# Mutations in a minibinder against a DUF503 domain protein

The binder covers a largely hydrophobic face of β-strands on the DUF503 domain-containing protein of a Synergistaceae bacterium, together with neighbouring loops, a helix and a cluster of basic residues. It has 63 residues in three helices, and its second helix supplies most of the starting interface. All structures and effects described here come from computation, not experiment.

Target sequence: MLRNRGGETTFQLGGVPCYFGILLAELEIPWSRSLKDRRMVVRSLLEKLRKGANVTASDLGPDGAWAMVCLAVATAANDIGQVKSVLDRAEDFLDREAESLDFEMLATRRKVGSYDEFSNREN

Starting binder sequence: MEEEFRRRIRKAAEKAKRDFEEAYRRVEEGGPSREEIQRALALLAMYLALRELEKDEDFVAIR

Co-folded model of the target and the binder:
């Protein structure tokens, strides 16, 4: 159960370890001639990536090069295998969309770890 | 160049934090669905992962 009020924040995830994962994907849209073209492709990808309730996605820019896009896809689960499977499916989805929307996948990187590893790296 | 990417990561992490806070508010207002809880957790994952990645030199070199 999640709690976040009164100046103290406590996040509880069913009493079990939580695993997080993130996929970064760099892609190029060679036919894009405008920020509008870029936004159209990115919005379509983000909406489809976000269809899973346990998945979110974000546009990391860059702002000034409308043919270049870096996306982040993140997920959380209490099973590390499920985290990896979600990221695998996200990458497979992007590979398929590359043919449909005529963009190129340039690079991907991912990181998977426990909640402790992500939340306790303070300072 | 690496500083530019790091700045974009930080900006995205801050947005993810705001989005998480919005989603968490809905959970606190009572009777959240499983999907609402899962979405809030995914947003938390984005925030924490991006915050961690901002400091990880190996990951920042994704170019």
């Amino acid at each position: 159960m999640l709690r976040n009020r009164g100046g103290e924040t406590t996040f509880q995830l069913g009493g079990v370890p939580c695993y997080f994962g993130i996929l970064l994907a760099e892609l190029e849209i060679p036919w894009s001639r405008s920020l509008k073209d870029r936004r159209m492709v990115v919005r379509s990808l983000l909406e489809k990536l976000r269809k899973g309730a346990n998945v979110t996605a974000s546009d990391l820019g860059p702002d000034g090069a409308w043919a270049m896009v870096c996306l982040a896809v993140a997920t959380a689960a209490n099973d590390i295998g499920q985290v990896k499977s979600v990221l695998d499916r996200a990458e497979d989805f992007l590979d398929r969309e590359a043919e449909s929307l005529d963009f190129e996948m340039l690079a991907t990187r991912r990181k998977v770890g426990s909640y402790d590893e992500f939340s306790n790296r303070e300072n | 160049m690496e500083e530019e990417f790091r700045r974009r990561i930080r900006k995205a992490a801050e947005k993810a934090k705001r989005d998480f806070e919005e989603a968490y508010r809905r959970v606190e207002e009572g009777g959240p669905s499983r999907e609402e809880i899962q979405r809030a957790l995914a947003l938390l994952a984005m925030y924490l992962a991006l915050r961690e990645l901002e400091k990880d030199e190996d990951f920042v070199a994704i170019r």

Each variant mutates the working design, meaning the best binder so far, and is compared with it.

1. With glutamate 52 to aspartate and isoleucine 62 to alanine, predicted affinity improves greatly. Residue 52, in helix 2, loses salt bridges to target Lys111 and Arg121 but still touches the latter, while residue 62, in helix 3, leaves target Leu24 and Arg109. Binder Asp56 gains a salt bridge to target Arg109. These changes, mostly losses, do not explain the gain. This becomes the working design.

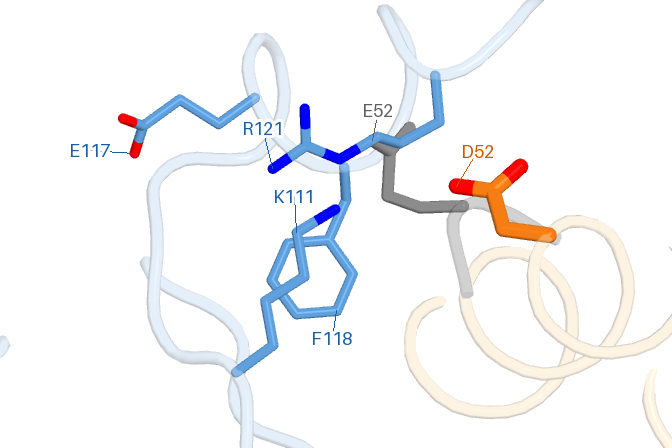
Glutamate 52 to aspartate, with the old side chain gray, the new one orange, and target Lys111, Phe118 and Arg121 blue. Each close-up shows one of several predicted models, with close polar atoms joined by dashes; the discussion ignores those that don't recur across predictions.

2. Arginine 8 to lysine with leucine 43 to histidine moves predicted binding downward. In helix 1, Lys8 keeps a salt bridge to target Asp63 but loses the hydrogen bond to the target's Asp59 backbone. In helix 2, His43 only grazes target Thr56, against which leucine rested. Either loss could matter, and neither mutation is kept.

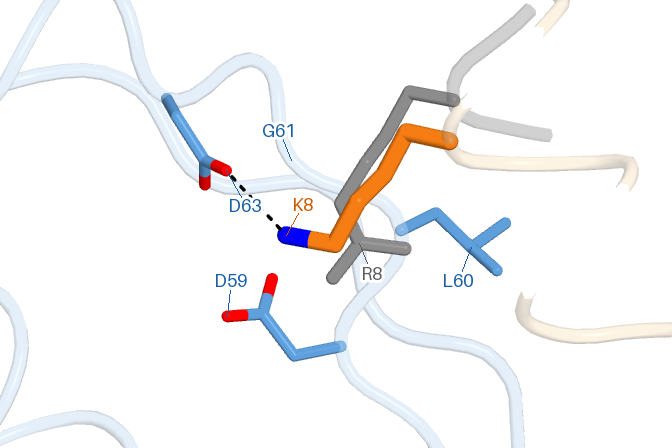
Arginine 8 to lysine, beside target Asp59, Leu60 and Asp63.

3. The predicted affinity conferred by alanine 42 to asparagine and arginine 63 to methionine exceeds that of the working design. Asn42 retains contact with target Val55 and adds hydrogen bonds to target Asn54 and the Ala76 backbone, which a methyl group cannot make. Terminal Met63 gives up a salt bridge to target Glu26 but also reaches target Leu24 and Arg109. The pose shifts too, further blurring the credit. Both are kept.

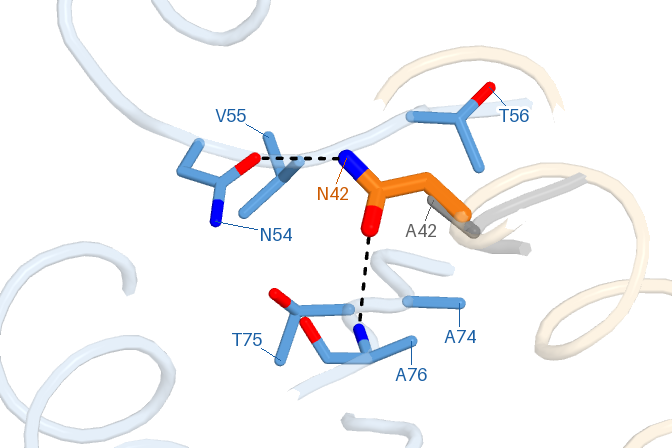
Alanine 42 to asparagine, among target Asn54, Val55, Thr56 and Ala76.

4. Taken together, arginine 8 to glutamine and leucine 44 to phenylalanine appear to disfavor modelled binding. Gln8 trades hydrogen bonds with the target backbone at Leu60 and Gly61 for one with target Asp63. Phe44 extends beyond target Phe20 to Phe11 and Tyr115. Both Arg8 replacements accompany declines, suggesting that its guanidinium group suits this loop. The pair is dropped.

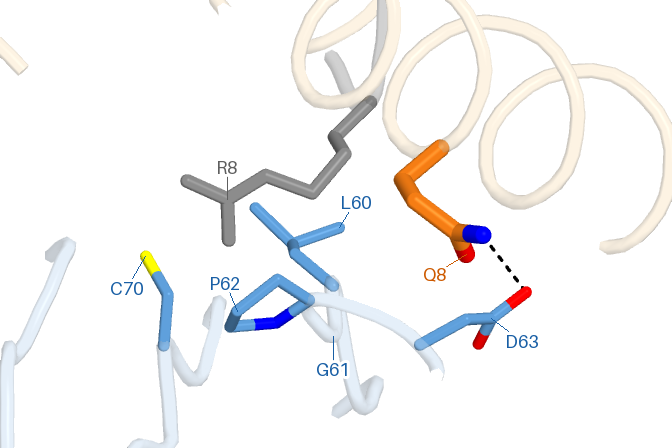
Arginine 8 to glutamine, near target Leu60, Gly61 and Asp63.

5. For alanine 45 to isoleucine with leucine 48 to alanine, computed affinity declines sharply. Both helix 2 positions leave target Phe20: Ile45 meets target Thr75 and Ala76, and Ala48 exchanges target Tyr115 for Phe118. Crowding at one site or lost hydrophobic bulk at the other may be responsible. The working design stands.

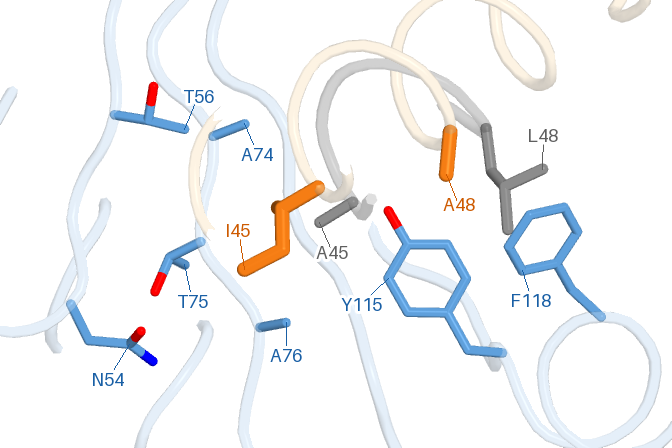
Alanine 45 to isoleucine and leucine 48 to alanine, with target Thr75, Ala76, Tyr115 and Phe118.

6. Glutamate 35 to glycine with lysine 55 to glycine gives predicted binding no clear direction. Position 35 has no stable target contact in either form, and position 55 merely brushes target Glu122 before and Asn123 after. These ends of helix 2 seem to contribute little, and neither mutation is retained.

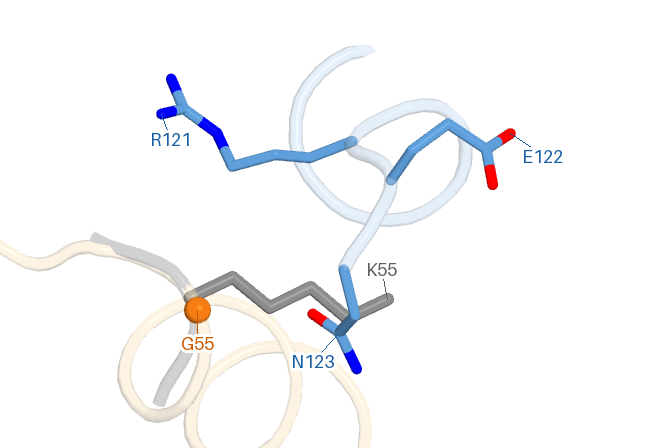
Lysine 55 to glycine, near target Arg121, Glu122 and Asn123.

7. The affinity expected from alanine 12 to lysine and alanine 40 to valine falls far below that of the working design. Lys12 leans on target Leu60, which alanine scarcely reached, while position 40 stays off the target. Binder Arg8 loses its hydrogen bonds to the target backbone and pairs with target Asp63, so the lysine may displace it. Both are discarded.

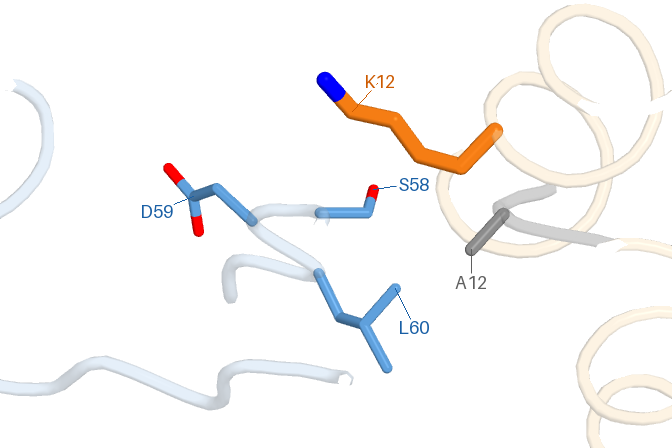
Alanine 12 to lysine, beside target Ser58, Asp59 and Leu60.

8. As a pair, methionine 1 to serine and leucine 53 to isoleucine are predicted to favor binding. Residue 1 has no lasting target contact, and Ile53 meets the same target residues as leucine: Ile22, Leu24 and Lys111. Its branching may fit these strands better, though the contacts do not settle the cause. Both enter the working design.

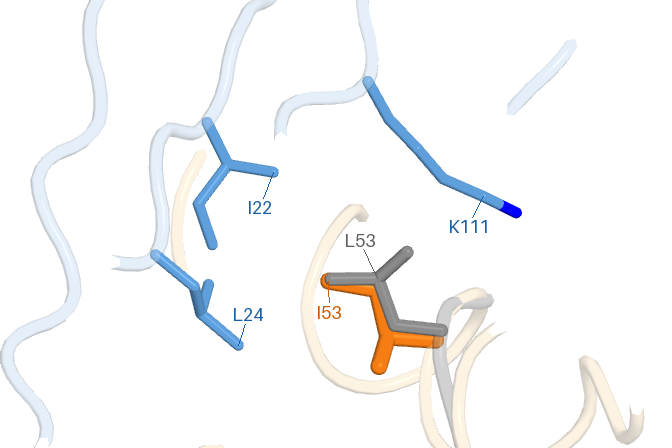
Leucine 53 to isoleucine, with target Ile22, Leu24 and Lys111.

9. With glutamine 38 to arginine and alanine 45 to proline, predicted affinity drops steeply. Arg38 hydrogen-bonds to target Asn54 instead of the Ala76 backbone. Pro45 keeps target Phe20 and adds Ala76 and Tyr115, but proline lacks a backbone amide hydrogen and may distort helix 2. Helix 1 also loses contact with target Leu2 and Phe11. Neither is kept.

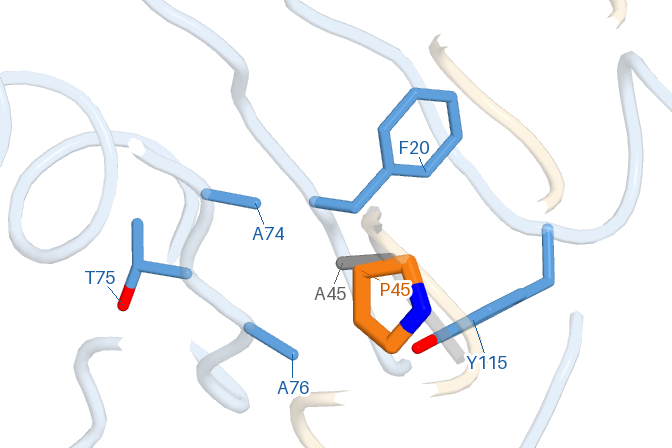
Alanine 45 to proline, among target Phe20, Ala76 and Tyr115.

10. Alanine 45 to phenylalanine with aspartate 52 to glutamate sends modelled binding far downward. Phe45 leaves target Phe20 for Pro17 and Ala76, as though the ring cannot fit alanine's place. Asp52 by now forms salt bridges to target Lys111 and Arg121, which the longer glutamate loses despite its identical charge. The variant is set aside.

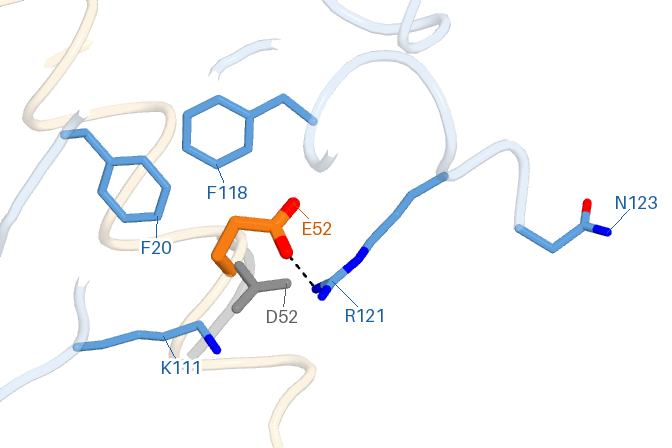
Aspartate 52 to glutamate, with target Lys111, Phe118 and Arg121.

11. The computed affinity for glutamate 28 to aspartate and alanine 45 to arginine trails that of the working design by a wide margin. Position 28, in helix 1, makes no steady contact either way. Arg45 abandons target Phe20 for Ala76, and binder Gln38 loses its hold on the target, suggesting that a long, charged side chain disrupts this site. Both are dropped.

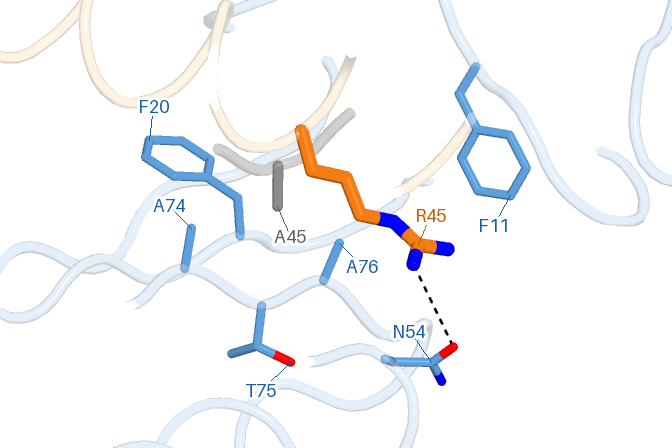
Alanine 45 to arginine, near target Phe20, Asn54 and Ala76.

12. Together, leucine 50 to isoleucine and aspartate 56 to tyrosine are predicted to disfavor binding strongly. Ile50 loses target Ile22. In the loop after helix 2, uncharged Tyr56 forfeits the salt bridge to target Lys111, and binder Asp52 loses its bridge to that lysine too. Packing and charge pairing may both contribute, and the working design is unchanged.

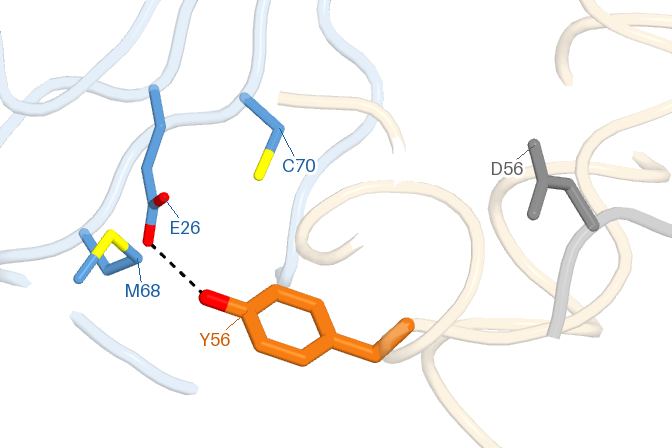
Aspartate 56 to tyrosine, with the old binder laid onto the new pose and target Glu26, Met68 and Cys70 drawn.

13. For lysine 11 to aspartate with leucine 41 to tyrosine, predicted affinity holds steady. Position 11 loses only a glancing contact with target Asp63. Tyr41 keeps target Phe11 but not Leu13, so an aromatic ring seems tolerated beside this loop. Neither is adopted.

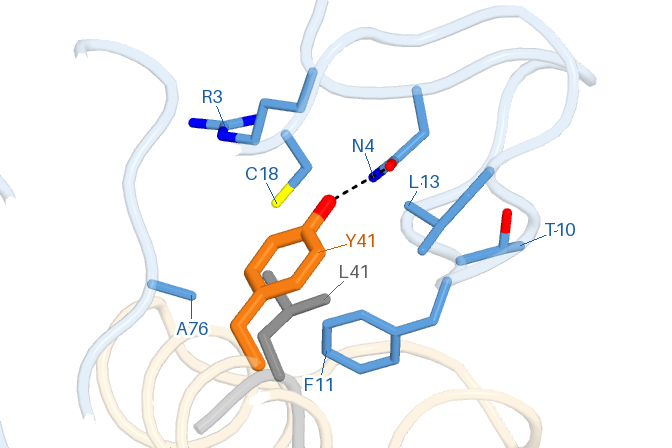
Leucine 41 to tyrosine, beside target Phe11 and Leu13.

14. Alanine 45 to valine with phenylalanine 59 to glutamine pushes expected binding sharply downward. Val45 keeps target Phe20 and adds Ala76, yet binder Leu44 and Leu48 lose that phenylalanine, as if modest extra bulk props the helix away. In helix 3, Gln59 surrenders most of the ring's contact with target Arg109 and Lys111. Both are rejected.

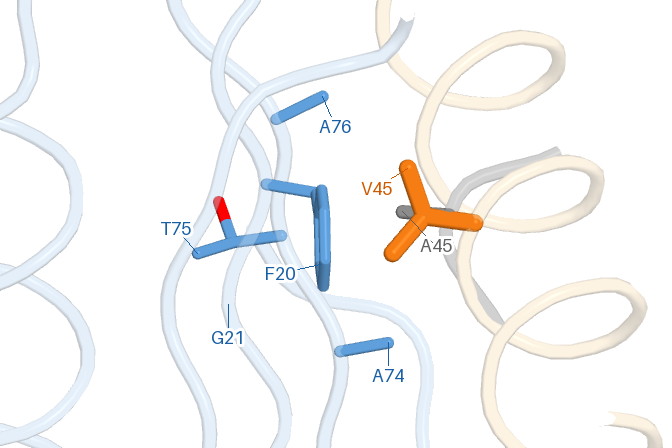
Alanine 45 to valine, with target Phe20, Ala74 and Ala76.

15. The predicted affinity conferred by glutamate 28 to aspartate and arginine 51 to glutamate roughly equals that of the working design. Glu51 loses a hydrogen bond to the target's Ser119 backbone and approaches the like charge of target Glu122, at little apparent cost. Asp28 again lies off the target, and its tolerance here implicates Arg45 in variant 11. Neither is kept.

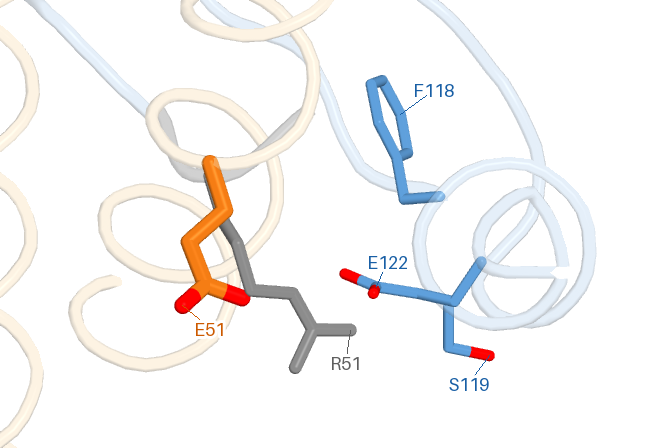
Arginine 51 to glutamate, near target Ser119 and Glu122.

16. Jointly, leucine 50 to methionine and phenylalanine 59 to glutamine appear to disfavor computed binding. Met50 retains target Ile22 and adds Leu60, but Gln59 leaves the target, and binder Ile53 loses target Ile22 and Lys111. This second decline with Gln59 suggests that the ring matters, while the steeper fall in variant 14 points to an added cost from Val45. The pair is dropped.

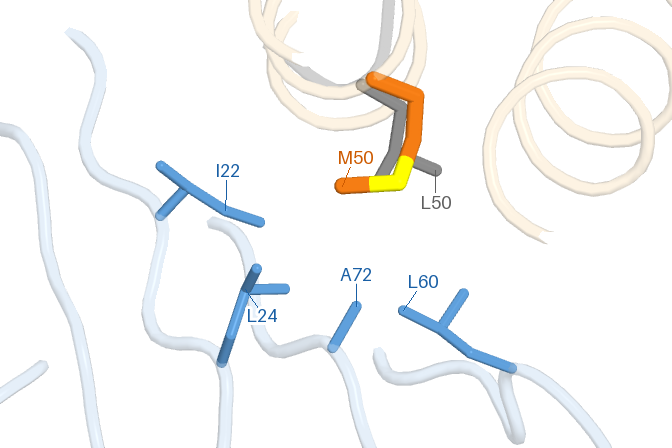
Leucine 50 to methionine, among target Ile22, Leu24 and Leu60.

17. With leucine 41 to phenylalanine and lysine 55 to arginine, modelled affinity stays about level. Phe41 preserves contact with target Phe11 and Leu13 and adds Gln12, while Arg55 only skims target Arg121 and Asn123. The extra contact brings no evident benefit, and neither mutation is adopted.

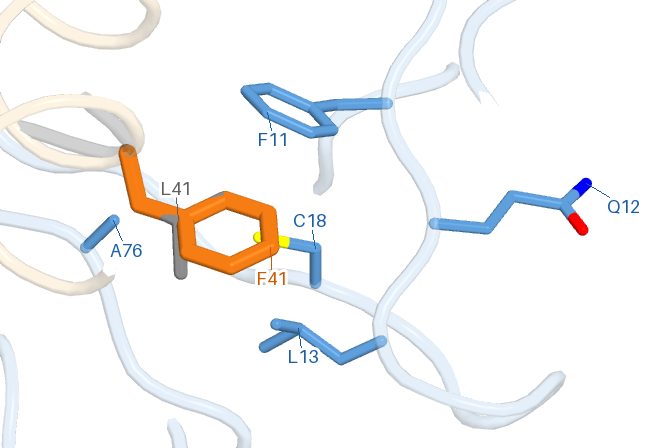
Leucine 41 to phenylalanine, beside target Phe11, Gln12 and Leu13.

The best design overall is variant 8, which carries Ser1, Asn42, Asp52, Ile53, Ala62 and Met63. Its interface is modelled with confidence, and it is predicted to bind far better than the starting design.

Final binder sequence: SEEEFRRRIRKAAEKAKRDFEEAYRRVEEGGPSREEIQRALNLLAMYLALRDIEKDEDFVAAM

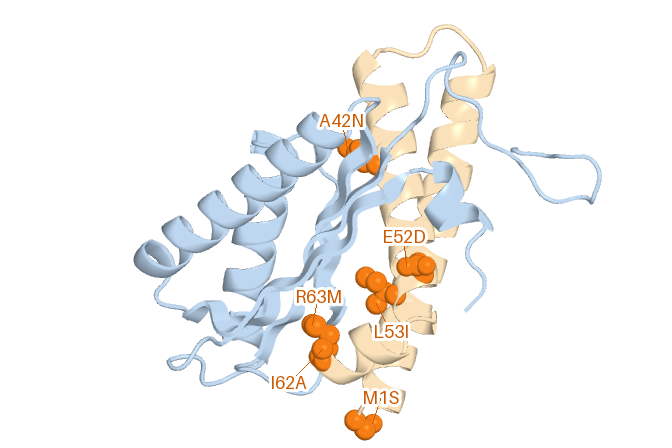
The final complex, with the target pale blue, the binder pale orange and side chains that differ from the start as orange spheres.

The predictions favor a hydrophobic helix lying close against the target's strands. Binder Leu44, Ala45 and Leu48 gather around target Phe20, binder Met46 lies against target Thr56 and Ala72 to Ala74, and binder Leu50 and Ile53 cover target Ile22. Position 45 appears to need alanine's small size: every replacement accompanies a large decline, although each comes with a second mutation.

Around this core, the predictions favor hydrogen-bonding side chains at binder Arg8, Gln38 and Asn42, and aspartates at 52 and 56 facing target Lys111. Nonpolar binder Phe59 and Met63 suit the surface around target Arg109. Binder positions 35, 51 and 55 seem permissive, and 41 accepts aromatic rings. The changes to avoid, as far as paired mutations can show, are bulk or proline at 45, a long side chain at 12, and the loss of Arg8, the aspartates or the ring at 59.